The target is RimP, a bacterial ribosome maturation factor. The site is a stretch of helix and the loop that follows it, where acidic side chains sit among hydrophobic and aromatic ones.

The target sequence: MNLRIQEIISDVEALAEPLLNFEGMRLIDVEYQRERKGWVLRLFIDKQGGVTLGDCAIISSQLGDLLDAKMAWEEPYHLEISSPGLDRPLTKPKHFIYFKGRPAIIKTNRLVEGKKYLKGVLAGFSEGVVTLLVDDQPVAIPYETIVKAHLDWGPP

The starting binder, a 124-residue nanobody: QVQLVESGGSLVQPGGSLRLSCAASGRTSSINAMGWFRQAPGKEREFVAAISWSGTYTNYADSAKGRFTLSRDNTKNTVYLQMNSLKPDDTAVYYCAAMEYRGSPGHPEFYDYWGQGTQVTVSS

All structures and outcomes here come from computation, and none from experiment. Numbering runs sequentially along each chain, without an antibody scheme. At the outset, the nanobody's CDR2 lies against the target helix around Asp65 and Ala69, while CDR3 spans the helix and the loop from Met71 to Tyr77. Every swap is in the nanobody, and each candidate is compared with the current lead.

We begin with Tyr57Ile in CDR2, where the tyrosine rests against the target's Asp65, Leu66 and Ala69. Should it be adopted, the target is predicted to be held more weakly. The candidate cannot be placed reliably, but a short, branched side chain probably covers less of the helix than the ring does.

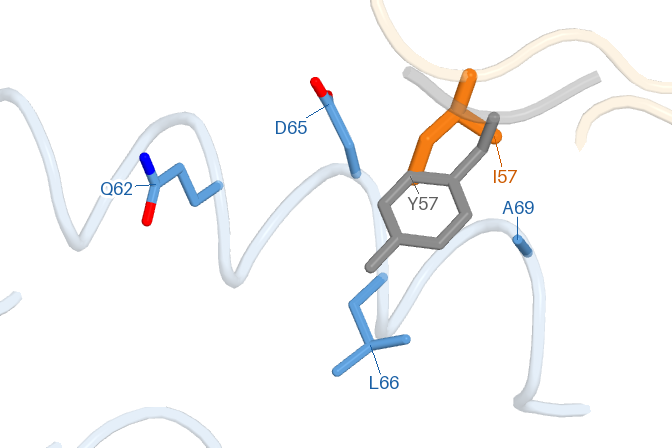
Tyr57Ile beside the target's Asp65, Leu66 and Ala69, with the old side chain gray, the new one orange and target residues blue. The close-ups each come from a single predicted structure, whose polar contacts are dashed; the text follows the consensus of the predictions, so the two can differ.

Arg102Phe replaces a CDR3 arginine that forms salt bridges with the target's Asp65 and Asp68 and hydrogen-bonds to the backbone at Gly64 and Tyr77. Once it is introduced, the nanobody becomes a far weaker binder in the model. No dependable pose emerges. Phenylalanine offers bulk but no charge, which likely leaves both aspartates wanting a partner.

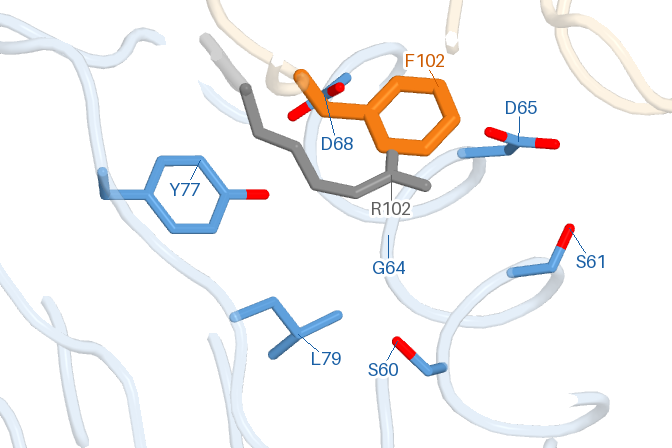
Arg102Phe overlaid on the earlier pose, near the target's Gly64, Asp65, Asp68 and Tyr77.

His107Arg changes a CDR3 residue with no consistent hold on the target. Scoring it suggests better binding, and it becomes the current lead. The arginine hydrogen-bonds to the backbone of the target's Trp73, though the nanobody's Pro105 loses its contact with Asp68. Extra reach probably helps, and positive charge should suit this acidic loop.

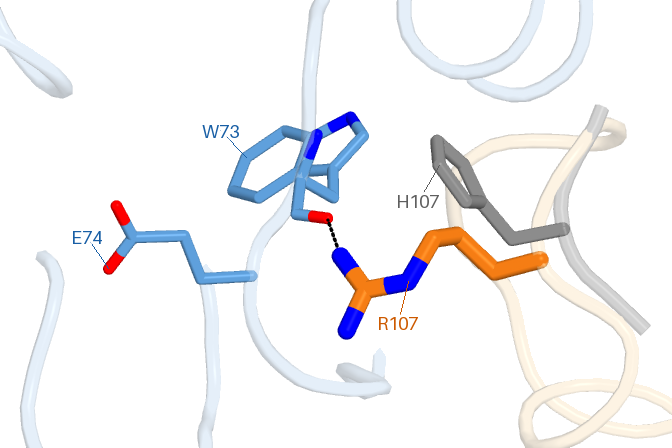
His107Arg beside the target's Trp73 and Glu74.

Arg102Gly removes the side chain bridging the target's two aspartates, which in this lead also touches Leu79. With it adopted, the predicted hold is far weaker. The model settles on no clear arrangement. Glycine could still make the backbone bond to Tyr77, so that alone seems insufficient.

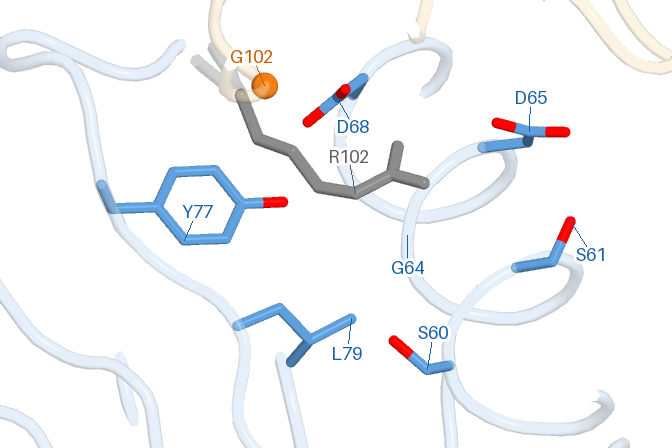
Arg102Gly overlaid on the earlier pose, near the target's Asp65, Asp68, Tyr77 and Leu79.

Gly103Leu + Arg107Asn alters two hydrogen-bonding residues: the glycine's backbone meets the target's Asp68, and the arginine reaches Trp73. The nanobody is expected to become a far weaker binder. There is no trustworthy pose to inspect. Leucine may crowd the interface and asparagine may fall short, but the effects cannot be separated.

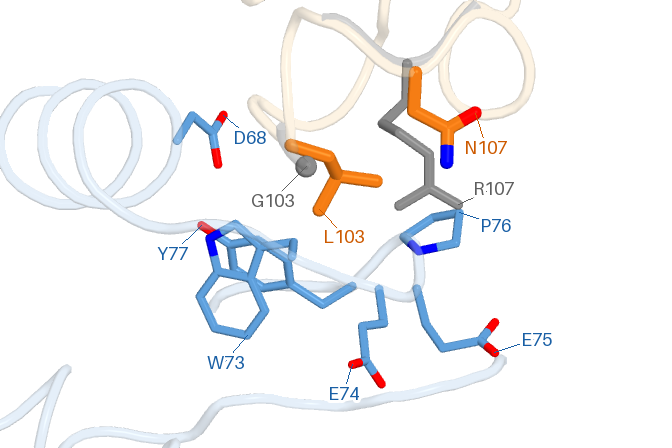
Gly103Leu + Arg107Asn overlaid on the earlier pose, near the target's Asp68 and Trp73.

Arg102Ser + Phe110Val replaces both the bridging arginine and a ring lying along the target loop from Trp73 to Pro76. The calculation suggests far poorer binding, and the placement is uncertain. Losing the arginine could be explanation enough, so we learn little about Phe110 itself.

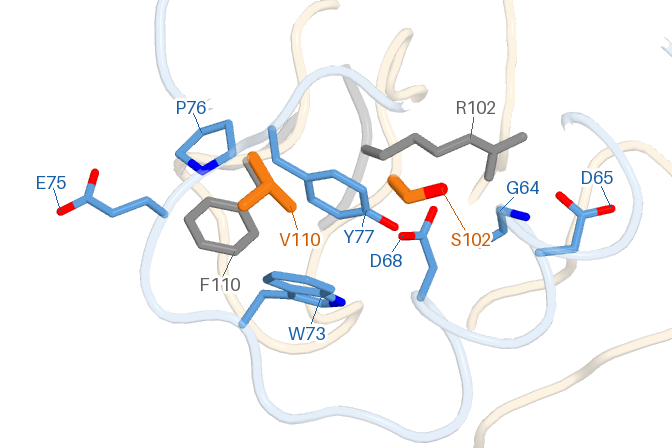
Arg102Ser + Phe110Val overlaid on the earlier pose, near the target's Asp65, Asp68, Trp73 and Pro76.

In Met99Lys + Gly106Arg, the methionine only grazes the target's Asp68 and the glycine has no regular partner. With both adopted, the target is predicted to be held more tightly, and this becomes the current lead. Lys99 forms a salt bridge with Asp68, while Arg106 finds no lasting contact. The nanobody's Ser104 gives up its bonds to the Met71 and Trp73 backbone, and Arg102 leaves Leu79. The new bridge is a plausible cause, though neither swap is tested alone.

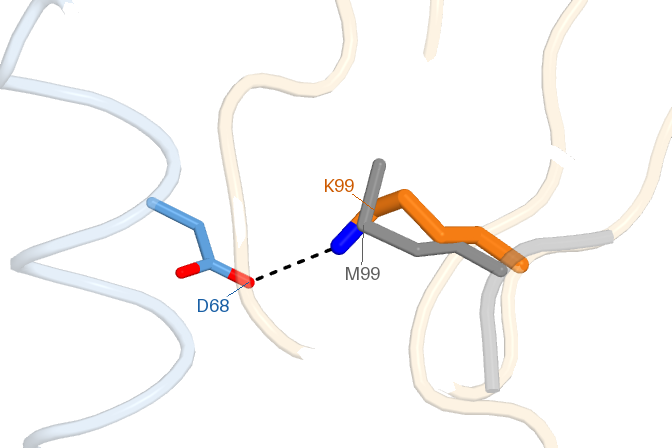
Met99Lys beside the target's Asp68.

Lys99Met + Arg107Lys changes the residues holding the target's Asp68 and Trp73. Once they are introduced, the nanobody becomes a far weaker predicted binder. Both new side chains merely brush their partners. The nanobody's Ser104 regains its Trp73 bond, but Asn59 loses one to the target's Ala69. The combined losses probably explain the drop, and lysine does not reproduce arginine's bond at 107 despite sharing its charge.

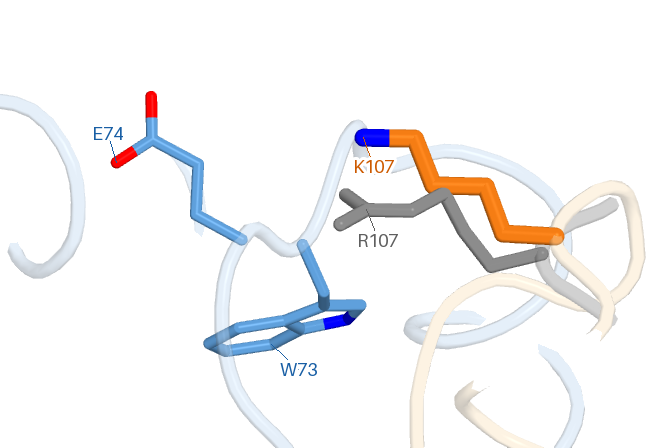
Arg107Lys beside the target's Trp73 and Glu74.

Asn32Ala + Ser104Thr involves two lightly engaged residues, the CDR1 asparagine near the target's Asp65 and Asp68, and the serine near Asp68, Met71 and Trp73. Scoring suggests poorer binding. Ala32 skims only Asp65 and Thr104 keeps the same faint contacts, but the nanobody's Arg107 loses its Trp73 bond. Either swap might have nudged CDR3.

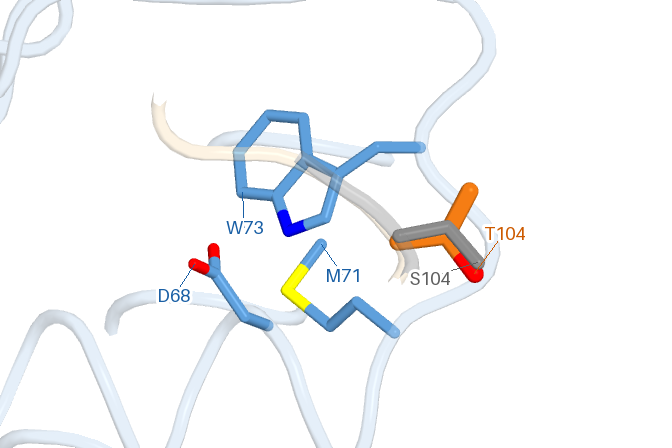
Ser104Thr beside the target's Asp68, Met71 and Trp73.

Asn59Thr replaces the CDR2 residue that hydrogen-bonds to the backbone of the target's Ala69. Should it be adopted, the expected hold is weaker. Threonine makes no stable contact, presumably because its hydroxyl cannot reach as far as the amide.

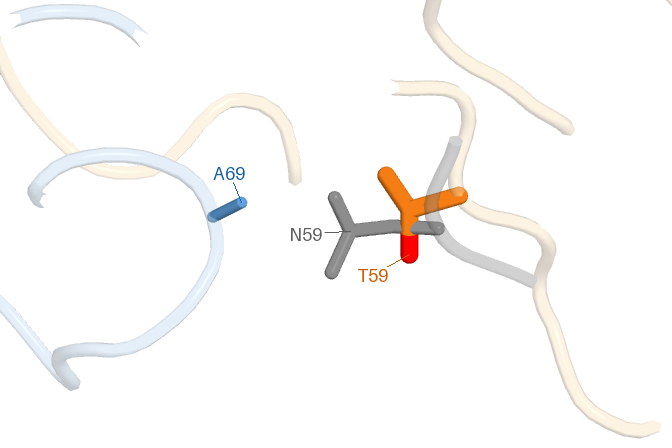
Asn59Thr beside the target's Ala69.

Pro105Ala + Arg107Ile changes a proline, now back against the target's Asp68, and the arginine bonded to Trp73. The nanobody becomes a weaker binder in the prediction. Ala105 gains a backbone-to-backbone hydrogen bond with Asp68, while Ile107 hardly meets Trp73. The new bond apparently fails to offset the lost one, and removing proline may also loosen CDR3.

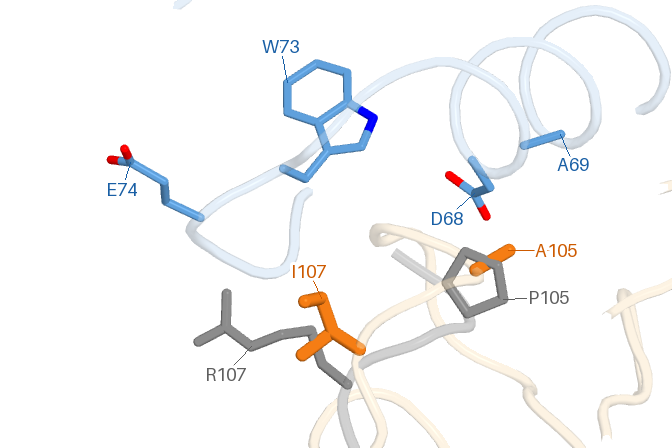
Pro105Ala + Arg107Ile beside the target's Asp68, Ala69, Trp73 and Glu74.

Ser104Leu replaces the serine lying lightly against the target's Asp68, Met71 and Trp73. The modelling suggests far poorer binding and yields no convincing pose. Space here is probably limited, which would also fit the earlier threonine result.

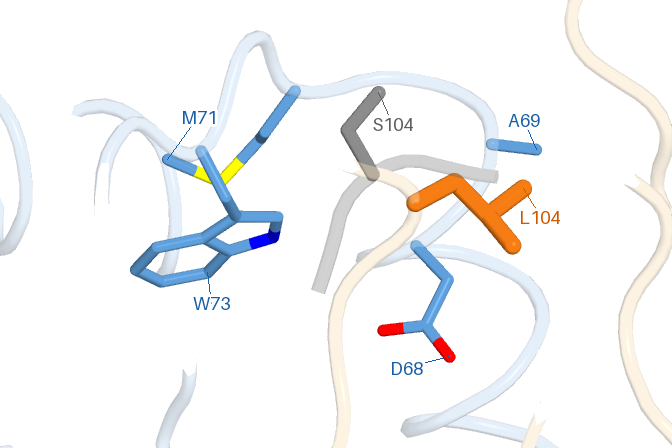
Ser104Leu beside the target's Asp68, Met71 and Trp73.

Arg102Thr returns to the arginine that pairs with the target's Asp65 and Asp68 and lies against Gly64 and Tyr77. If it is adopted, the target is predicted to be held far more weakly. The docking is unresolved. Like phenylalanine, glycine and serine, threonine lacks the long, positively charged side chain this position seems to need.

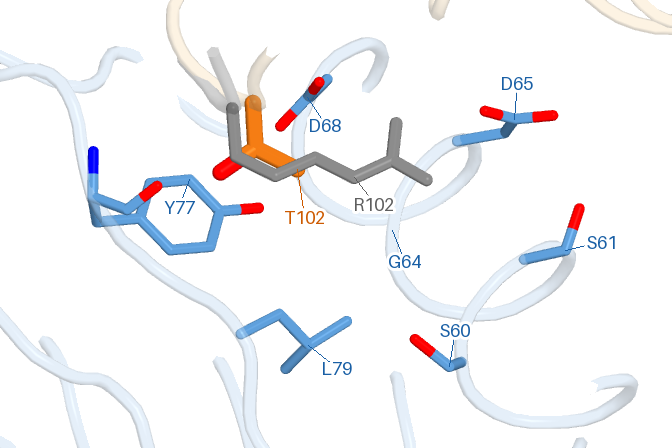
Arg102Thr overlaid on the earlier pose, near the target's Gly64, Asp65, Asp68 and Tyr77.

Lys99Arg exchanges the lysine paired with the target's Asp68 for another base. Once it is introduced, the nanobody is expected to be a weaker binder. The salt bridge survives, but in CDR2, Ser52 gains a hydrogen bond to the target's Asp65 and Asn59 loses its bond to Ala69. The larger head group may shift how the nanobody sits, so charge alone seems not to be enough.

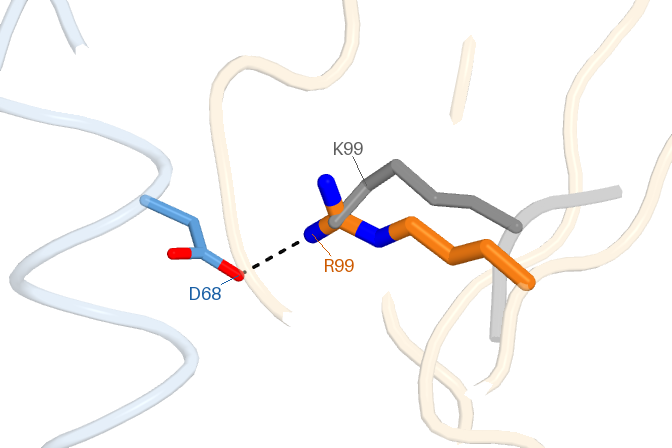
Lys99Arg beside the target's Asp68.

Gly103Val + Ser104Glu alters the glycine bonded to the target's Asp68 and the serine beside it. Scoring suggests far poorer binding, with no well-defined complex. Valine may crowd the backbone and glutamate may be repelled by Asp68; either could be responsible.

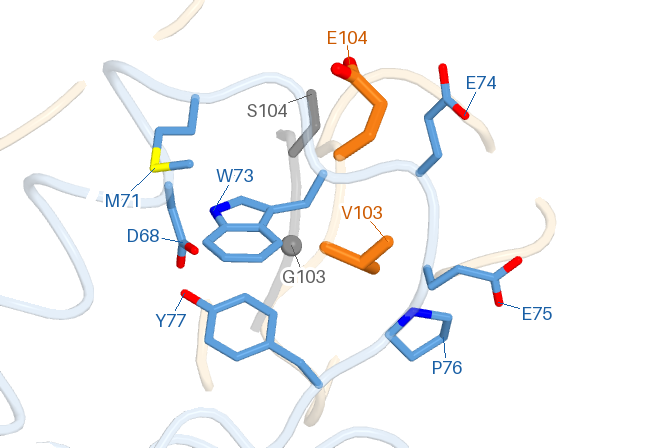
Gly103Val + Ser104Glu overlaid on the earlier pose, near the target's Asp68, Met71 and Trp73.

Tyr101Lys replaces a CDR3 ring that in this lead only glances off the target's Pro76 and His78. With it adopted, the predicted hold is tighter, and this becomes the current lead. Lysine settles against Pro76, while the nanobody's Arg102 loses its packing against Asp68 but keeps the salt bridge. The flexible chain may fit the proline better, and its charge may suit the acidic surroundings, although it forms no salt bridge.

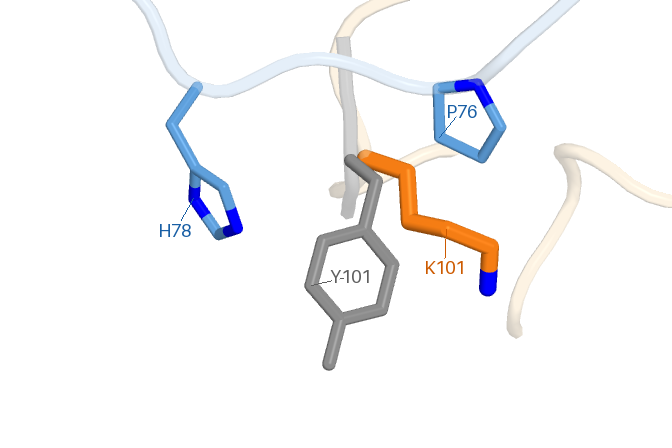
Tyr101Lys beside the target's Pro76 and His78.

Ser52Pro changes a CDR2 serine resting against the target's Asp65. The nanobody becomes a weaker binder in the model. Proline keeps that contact, and the nanobody's Ser54 even gains backbone and side-chain hydrogen bonds to Asp65. These contacts do not account for the decline; backbone strain is one possibility.

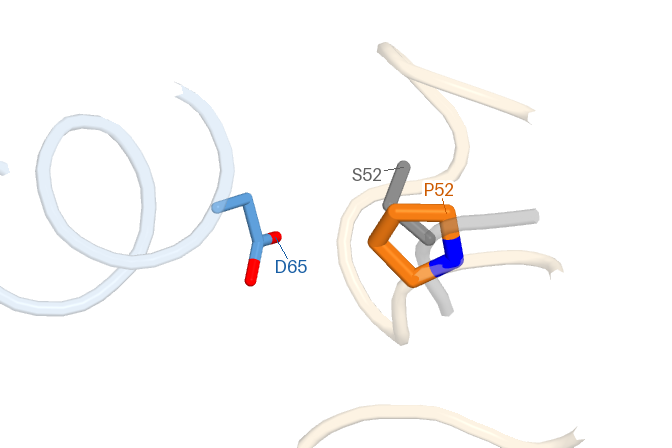
Ser52Pro beside the target's Asp65.

The best design overall carries Met99Lys + Tyr101Lys + Gly106Arg + His107Arg. It is predicted to bind far better than the start, and its interface is modelled with confidence.

Its sequence: QVQLVESGGSLVQPGGSLRLSCAASGRTSSINAMGWFRQAPGKEREFVAAISWSGTYTNYADSAKGRFTLSRDNTKNTVYLQMNSLKPDDTAVYYCAAKEKRGSPRRPEFYDYWGQGTQVTVSS

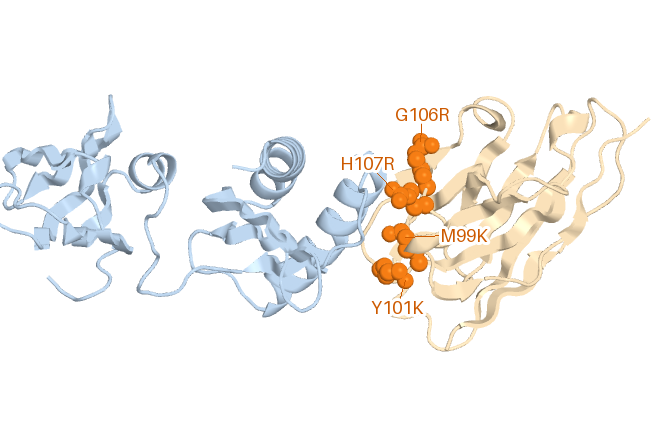
The whole final complex, with the target pale blue, the binder pale orange and side chains that differ from the start as orange spheres.

The predictions favor a binder that meets this acidic site with well-placed positive charge. Its centre is Arg102, bridging the target's Asp65 and Asp68 and, in the final model, bonding to the backbone at Ser61 and Tyr77. Around it, they prefer lysine over arginine at 99 for Asp68, lysine at 101 against Pro76, and arginine at 107 to reach the Trp73 backbone. Arg106 is carried along with no demonstrated role.

On the helix, the models favor the nanobody's aromatic Tyr57 and the amide of Asn59. Pro105 against the target's Asp68 and Phe110 along its loop also contribute contacts, though neither is tested alone. The things to avoid are an uncharged residue at 102, proline at 52, bulk at 104 and, less certainly, anything larger than glycine at 103 or a negative charge near the target's Asp68.